The target is antibiotic biosynthesis monooxygenase from Methanosarcina.

Target sequence: MAIRVVAKNQVKPEKVQEFMNLCKSLIEETLKEEGCIDYGVYQELENPEILTMLEEWKDEGSLDQHIRSDHFKEIFPLLSECLDKETEINIYRKKL

Starting nanobody binder, numbered sequentially: EVQLVESGGGVVQPGRSLRLSCAASGFKISWSNMHWVRQAPGKGLEWIGYISLTGITYYNPSLKSLVTISRDDSTNTLYLQMNSLRAEDTAIYYCAKLNGGDPDYDPGLPGNYWGKGTLVTVSS

Backbone model:
């Protein structure tokens, strides 16, 4: 069953470029993962400091492997340092 | 449904150590930031710390030398180890799944879940 992840980040205005650079590296490596169906960063139209990762994974095991990957473990803490508050993460099972 | 159940509280003498557990169900703790928060009698909520998705721990600076947060992904259980307990550590201890918020601001935000707490009484 496919897994959708929505990870909303409220980025410090002065850190937006740094955050985007880190995302570029993370996306590049993540798209190489076998179970990654889609993985990208999106800017909220009305709130440009809000940058959201929209992800799709083949199954729960694929998401588990991603969270344990070297590129995620290396980059996620650095992304977190760019934020005003913790990343808001919501994980969904596709039903229709 | 998301549920968090704390255990391991009780009466303990000053200077002793205590490990609290938080059994989680309805989600994987390895996919979440997991927090410990406490409330002393007549006081507000005091954030203790959290463990991130990547296993990195962050602590309230005033408590950092006294506490350790860990988790066991295979049992979906969060832990709080407390050492050298003092009377001022008497409190209800909560584990929490907090999503996008500081525990001091709004525990009622959508996607935030709290356990019912476990009482720790440090008494001579």
């Amino acid at each position: 069953m496919a897994i959708r992840v929505v990870a909303k980040n409220q980025v410090k205005p002065e850190k937006v470029q740094e955050f985007m650079n880190l995302c570029k590296s993370l996306i590049e490596e993540t798209l190489k993962e076998e179970g990654c169906i889609d993985y990208g960063v999106y800017q909220e139209l009305e709130n440009p400091e809000i940058l959201t990762m929209l992800e799709e994974w083949k199954d729960e095991g694929s998401l588990d492997q991603h969270i344990r990957s070297d590129h995620f473990k290396e980059i996620f803490p650095l992304l977190s340092e760019c934020l005003d508050k913790e990343t808001e993460i919501n994980i969904y099972r596709k039903k229709l | 449904e998301v549920q968090l159940v704390e255990s391991g509280g009780g009466v303990v003498q000053p200077g002793r150590s205590l490990r609290l557990s938080c059994a989680a169900s309805g989600f994987k703790i390895s996919w979440s930031n997991m927090h410990w928060v406490r409330q002393a009698p007549g006081k507000g909520l005091e954030w203790i710390g959290y463990i991130s998705l990547t296993g990195i721990t962050y602590y309230n600076p005033s408590l950092k030398s006294l506490v350790t947060i860990s988790r066991d992904d295979s049992t979906n259980t969060l832990y709080l180890q407390m050492n050298s307990l003092r009377a001022e550590d008497t409190a209800i201890y909560y584990c929490a799944k907090l999503n996008g918020g500081d525990p001091d601001y709004d525990p009622g935000l959508p996607g935030n879940y709290w356990g019912k707490g476990t009482l720790v009484t440090v008494s001579s």

All structures and outcomes are computational predictions, with no laboratory measurement behind them.

## Variant 1

The binder substitutions are H to Y at position 35, Y to D at 50, T to Y at 54 and L to R at 98. Originally, H35 hydrogen-bonds to target E86, Y50 and L98 graze it, and T54 rests on target F72 and F76. Predicted affinity is greatly reduced. No reliable pose emerges, and no single substitution can be blamed.

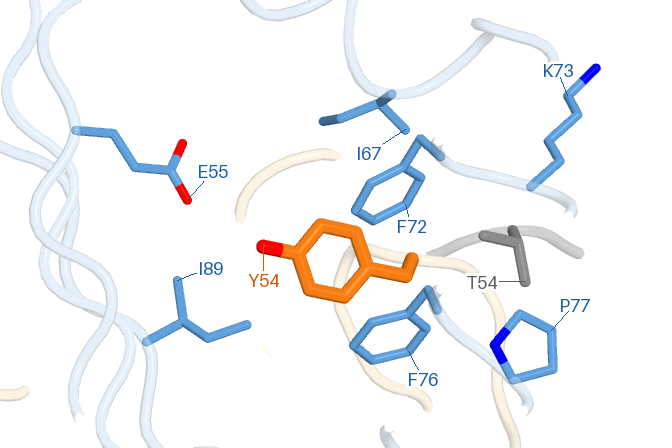
T to Y at position 54 (old side chain gray, new orange), with target residues including F72 and F76 in blue. Only one of the repeated predictions is pictured each time, with dashes for its possible hydrogen bonds; the text follows the consensus of the predictions, so the two can differ.

## Variant 2

L to N at position 53 replaces a contact with target F72 and F76, and L to A at 98 a marginal one with target E86. Here the pair sharply lowers predicted binding. The pose is uncertain, perhaps because a polar amide suits the aromatic patch poorly.

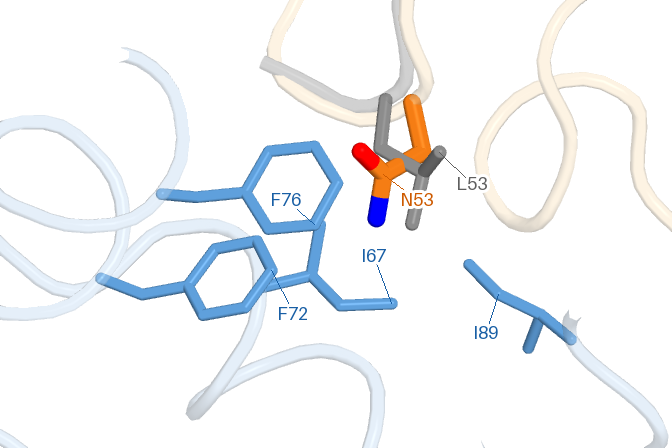
L to N at position 53, overlaid on the parent pose beside target I67, F72, F76 and I89.

## Variant 3

I to L at position 29 and Y to R at 58 alter residues without steady target contacts. Against the parent sequence, this variant likely ties on predicted binding and is not kept. The pose shifts, but neither new residue engages the target, which may explain the tolerance.

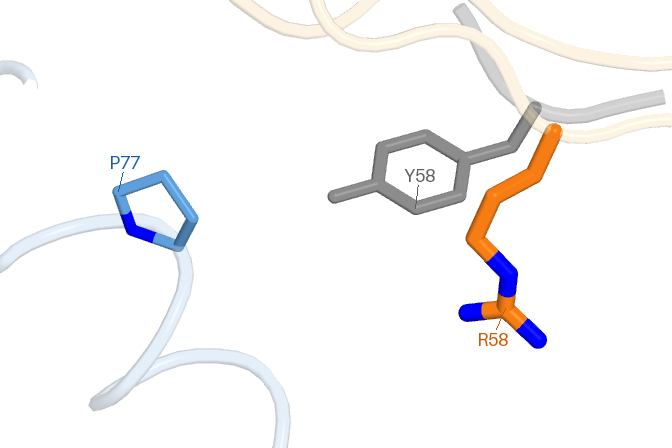
Y to R at position 58, with target P77.

## Variant 4

W to F at position 31 accompanies G to H at 100. W31 packs against target E60, L63, D64, I67 and I91 and hydrogen-bonds to D64, while G100 skims target K85 through E88. Modelled binding deteriorates severely, leaving no dependable pose. Phenylalanine's smaller ring and missing hydrogen-bond donor may contribute.

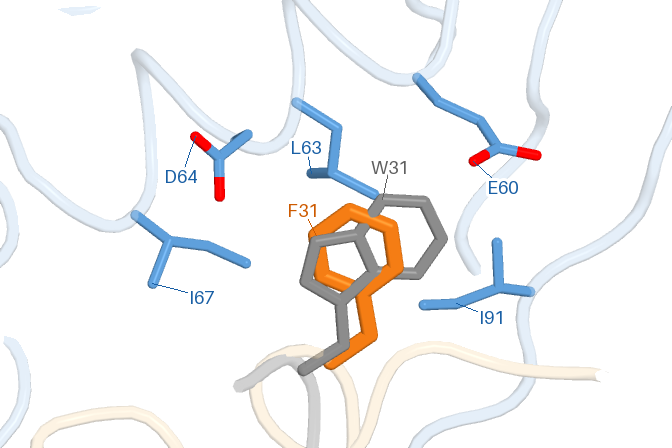
W to F at position 31, with target E60, L63, D64, I67 and I91.

## Variant 5

S to D at position 52 and D to G at 106 replace residues with no consistent target contact. The variant is a stronger predicted binder and becomes the parent sequence. In a shifted pose, D52 lies against target F76, while G106 remains free. Aspartate is an unusual partner for phenylalanine, so the gain may reflect repositioning.

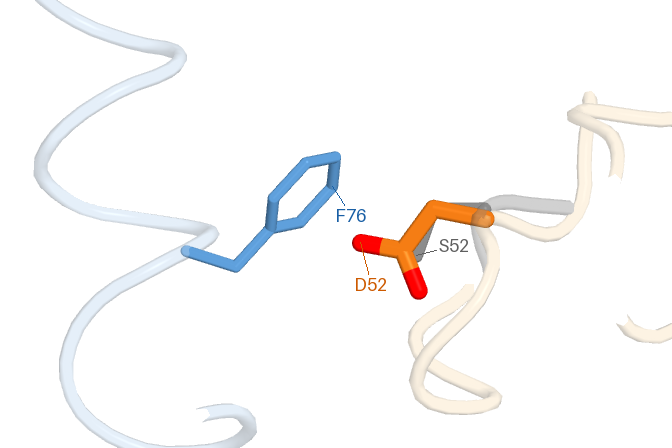
S to D at position 52, with target F76.

## Variant 6

This variant combines D to G at position 52, L to W at 53, T to I at 54 and Y to L at 58. On the target, D52 meets F76, L53 meets I67, F72 and I89, T54 meets F72, K73 and F76, and Y58 grazes P77. The predicted outcome is a large loss of affinity.

W53 and I54 reach more target residues, but position 52 disengages, binder W31 leaves target I67, and binder D73 loses its salt bridge to target R68. The added bulk may disturb the surrounding fit.

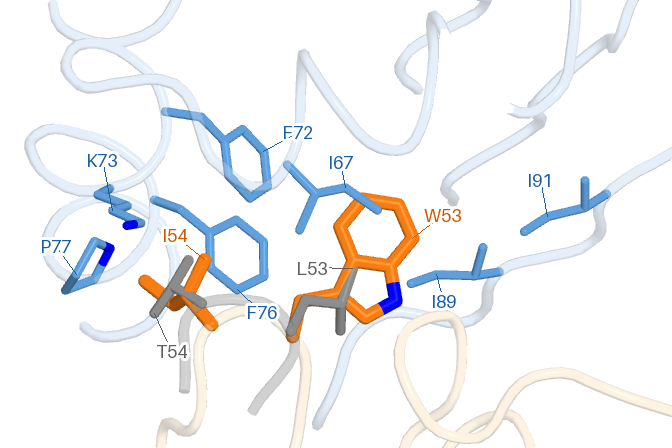
L to W at position 53 and T to I at 54, with target residues including I67, F72 and F76.

## Variant 7

The substitutions are D to S at position 52, T to V at 54, G to Y at 106 and G to K at 108. D52 and T54 share target F76, T54 also meets F72 and K73, and neither glycine makes steady contact. Computed affinity is much reduced. None of the new residues holds the target, suggesting a displaced binder, though the contacts do not reveal the cause.

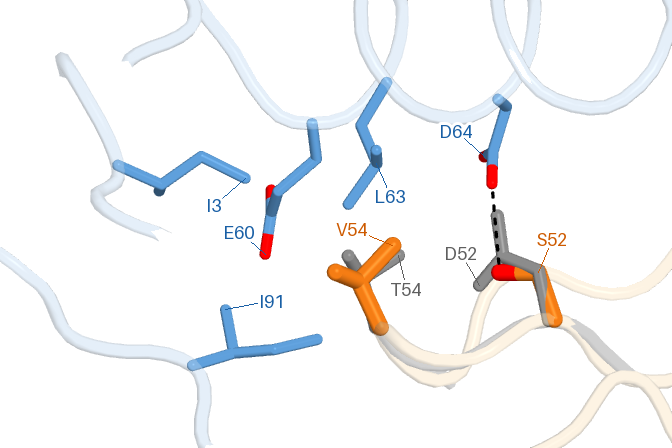
T to V at position 54 and D to S at 52, with the parent overlaid on the new pose near target I3, E60, L63, D64 and I91.

## Variant 8

W to V at position 31 and L to Y at 53 alter residues that share target I67, with W31 also hydrogen-bonding to target D64. Here the pair greatly lowers expected binding. No credible pose is found, plausibly because valine cannot cover tryptophan's footprint or tyrosine crowds leucine's site.

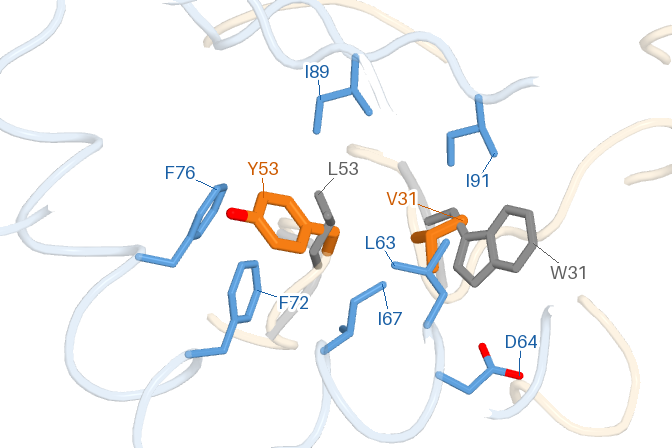
W to V at position 31 and L to Y at 53, overlaid on the parent pose near target D64, I67, F72 and F76.

## Variant 9

T to V at position 54 changes a contact with target F72, K73 and F76, while D to R at 102 changes an unengaged residue. This variant likely wins on predicted binding and becomes the parent sequence.

V54 additionally reaches target P77, binder L53 gains target F76, and binder Y50 gains target E86, although binder K28 loses its salt bridge to target D64. Swapping hydroxyl for methyl plausibly suits this nonpolar patch. R102 makes no steady contact, but its charge could contribute.

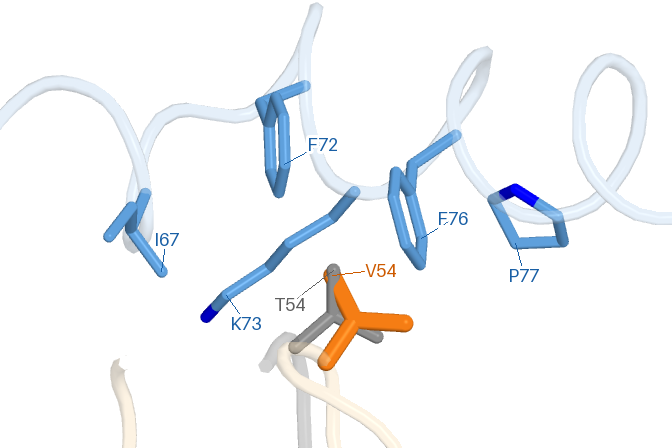
T to V at position 54, with target I67, F72, K73, F76 and P77.

## Variant 10

W to I at position 31 replaces the ring spanning target E60, L63, D64, I67 and I91, and G to F at 100 adds bulk beside target K85 through E88. Predicted binding deteriorates sharply. The pose is unresolved, consistent with a need for tryptophan, although that substitution is not isolated.

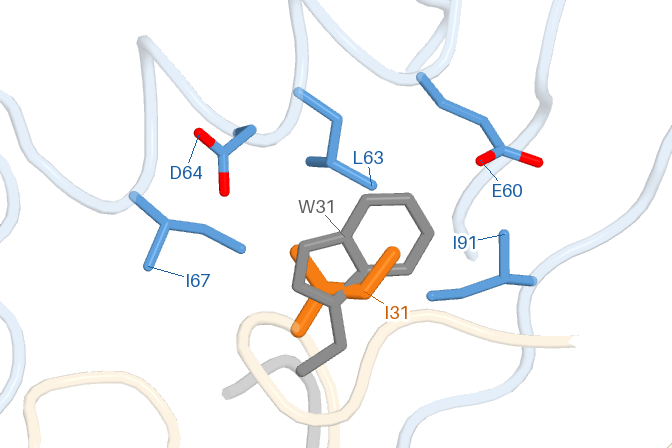
W to I at position 31, with target E60, L63, D64, I67 and I91.

## Variant 11

The substitutions are L to V at position 53, G to D at 100, R to H at 102 and Y to M at 105. L53 contacts target I67, F72, F76 and I89, G100 brushes target K85 through E88, and the others are unengaged. The variant is a weaker predicted binder than the parent sequence. V53 retains only the phenylalanines, probably through shorter reach, and binder N99 loses its hydrogen bond to the target I89 backbone.

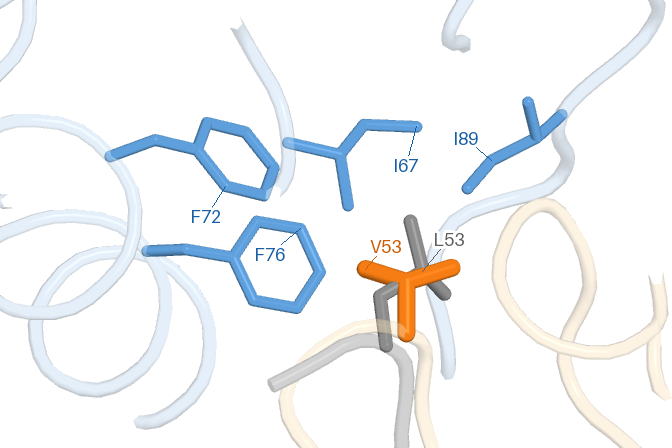
L to V at position 53, with target I67, F72, F76 and I89.

## Variant 12

L to P at position 53 alters the same hydrophobic contacts, alongside R to F at the unengaged position 102. A large loss of affinity is predicted. P53 keeps only target F76, F102 grazes target E86, and binder D73 loses its salt bridge to target R68. Proline may both underfill the site and distort the loop.

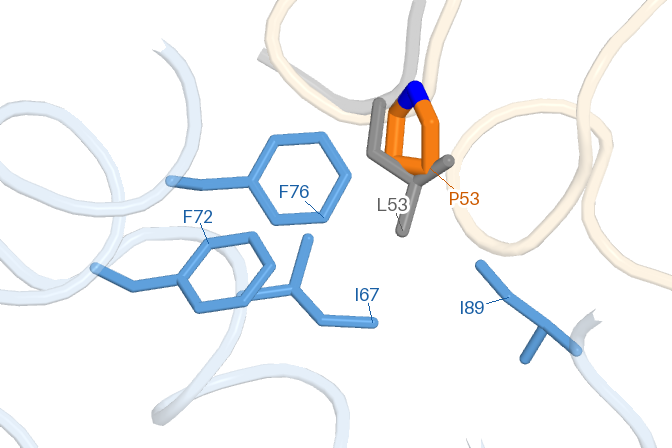
L to P at position 53, with target I67, F72, F76 and I89.

## Variant 13

I to P at position 56 joins R to D at 102, G to E at 106 and L to S at 109. Only I56 has a steady target partner, P77. Modelled affinity is greatly reduced. That contact disappears, and the added negative charge may also be unfavorable near target E86 and E88.

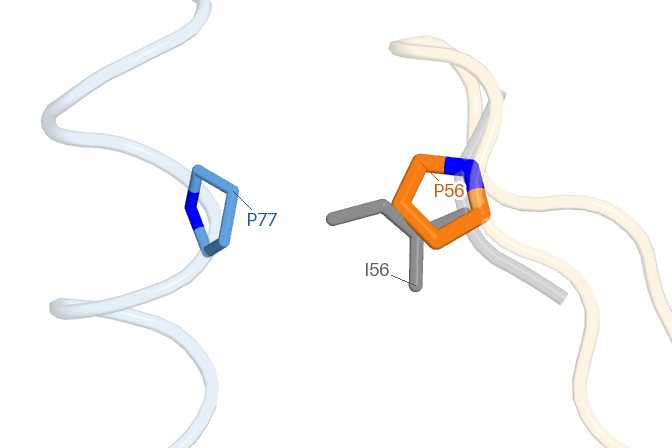
I to P at position 56, with target P77.

## Variant 14

G to Y at position 100 enlarges the residue skimming target K85 through E88, and Y to D at 105 changes an unengaged one. Here predicted binding holds about steady, and the parent sequence stays. Y100 hydrogen-bonds to target N90, and binder N33 to the target T87 backbone. These gains may be offset as binder L53 loses target F76 and binder N99 loses target E88 and its I89 hydrogen bond.

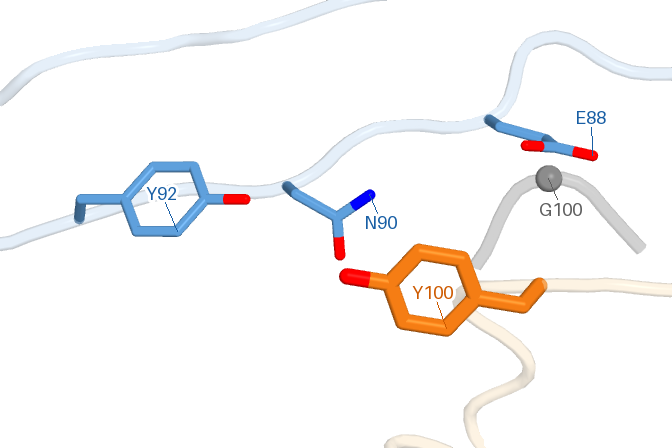
G to Y at position 100, with the parent overlaid on the new pose near target E88, N90 and Y92.

## Variant 15

W to K at position 31 and V to W at 54 replace contacts around target I67 and F76, respectively. Against the parent sequence, this variant likely loses heavily on predicted binding. No trustworthy pose results. Lysine lacks a broad packing face, and tryptophan may be too large at 54.

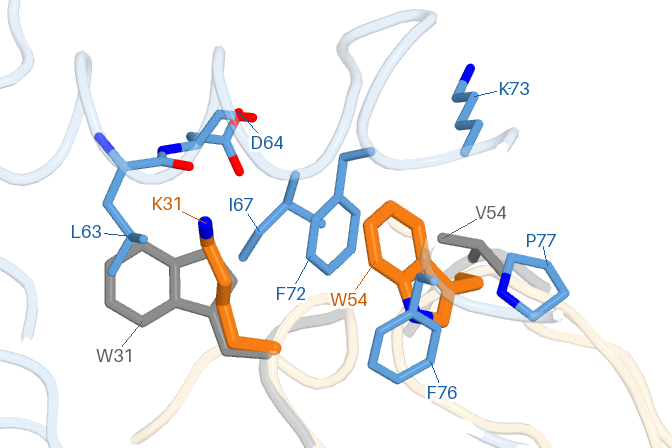
V to W at position 54 and W to K at 31, overlaid on the parent pose near target D64, I67, F72 and F76.

## Variant 16

The substitutions are N to F at position 33, G to E at 55, P to K at 107 and L to R at 109. Only N33 engages the target, hydrogen-bonding to E86. Predicted binding improves, and all four enter the parent sequence.

F33 packs against target F76, T87 and I89, plausibly extending the hydrophobic interface, though its effect is not isolated. E55 and K107 make no steady contact, and R109 sits near the like-charged target K85.

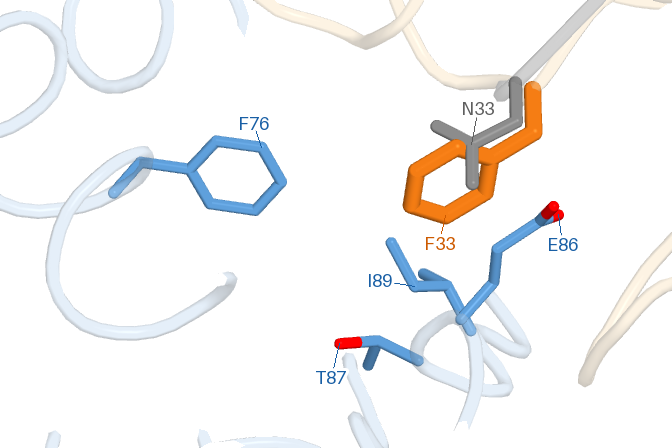
N to F at position 33, with target F76, E86, T87 and I89.

## Variant 17

F to V at position 33 shrinks the residue against target F76, T87 and I89, while G to F at 100 enlarges the one bordering target K85 through E88. The variant is a far weaker predicted binder than the parent sequence. V33 meets only target E86, and F100 meets target E88. New polar contacts elsewhere apparently cannot replace the lost aromatic packing.

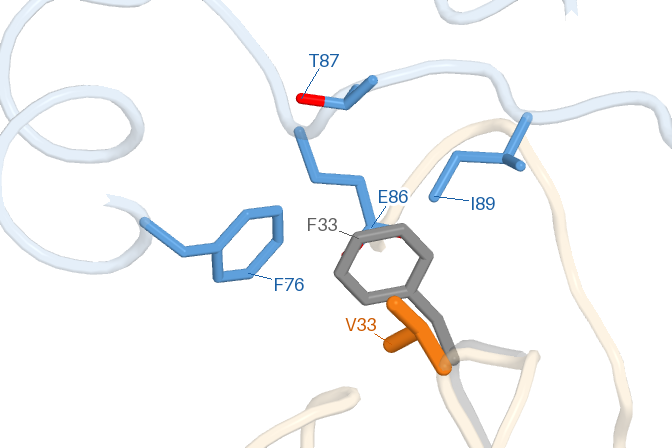
F to V at position 33, with target F76, E86, T87 and I89.

## Variant 18

S to A at position 32 and Y to L at 105 change residues without stable target partners. Essentially no change in affinity is predicted, and the parent sequence stays. Both new residues remain unengaged, which probably explains the tie.

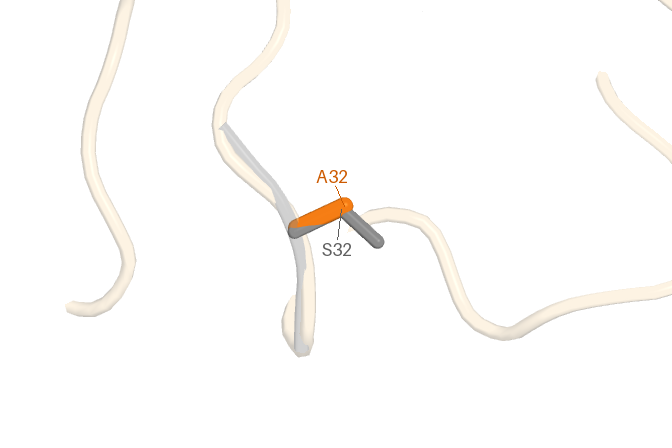
S to A at position 32, with no target residue close enough to draw.

## Overall design

Variant 16, which also carries the substitutions of variants 5 and 9, is the best design, with far better predicted binding than the start.

Final sequence: EVQLVESGGGVVQPGRSLRLSCAASGFKISWSFMHWVRQAPGKGLEWIGYIDLVEITYYNPSLKSLVTISRDDSTNTLYLQMNSLRAEDTAIYYCAKLNGGRPDYGKGRPGNYWGKGTLVTVSS

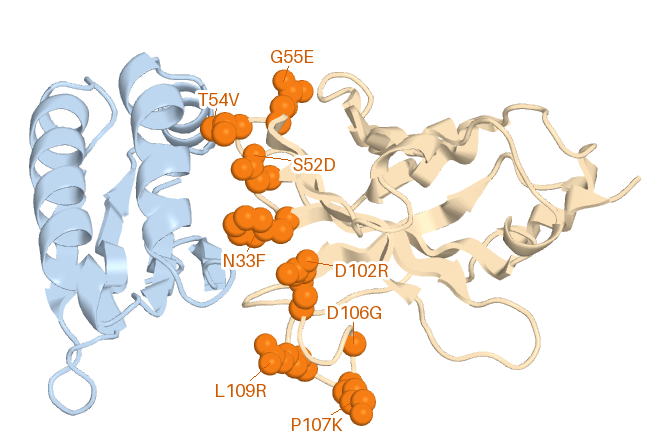
The final complex, with the target pale blue, the binder pale orange and side chains that differ from the start as orange spheres.

The predictions favor a closely fitted hydrophobic surface on the binder. This means tryptophan at 31 against target L63, D64, I67 and I91, phenylalanine at 33 between target F76 and I89, and leucine at 53, valine at 54 and isoleucine at 56 along target F72, F76 and P77. Binder D52 adjoins this patch. Polar contacts surround it, with binder H35 and, in the final model, R102 pairing with target E86, binder N99 with target N90 and the I89 backbone, and binder D73 with target R68.

Because substitutions always come in combination, the cautions are inferences. The predictions disfavor replacing W31, shrinking F33, changing the size or polarity of L53, and placing large aromatics at 54 or proline at 53 or 56. Binder positions 29, 32, 58 and 105 appear more permissive.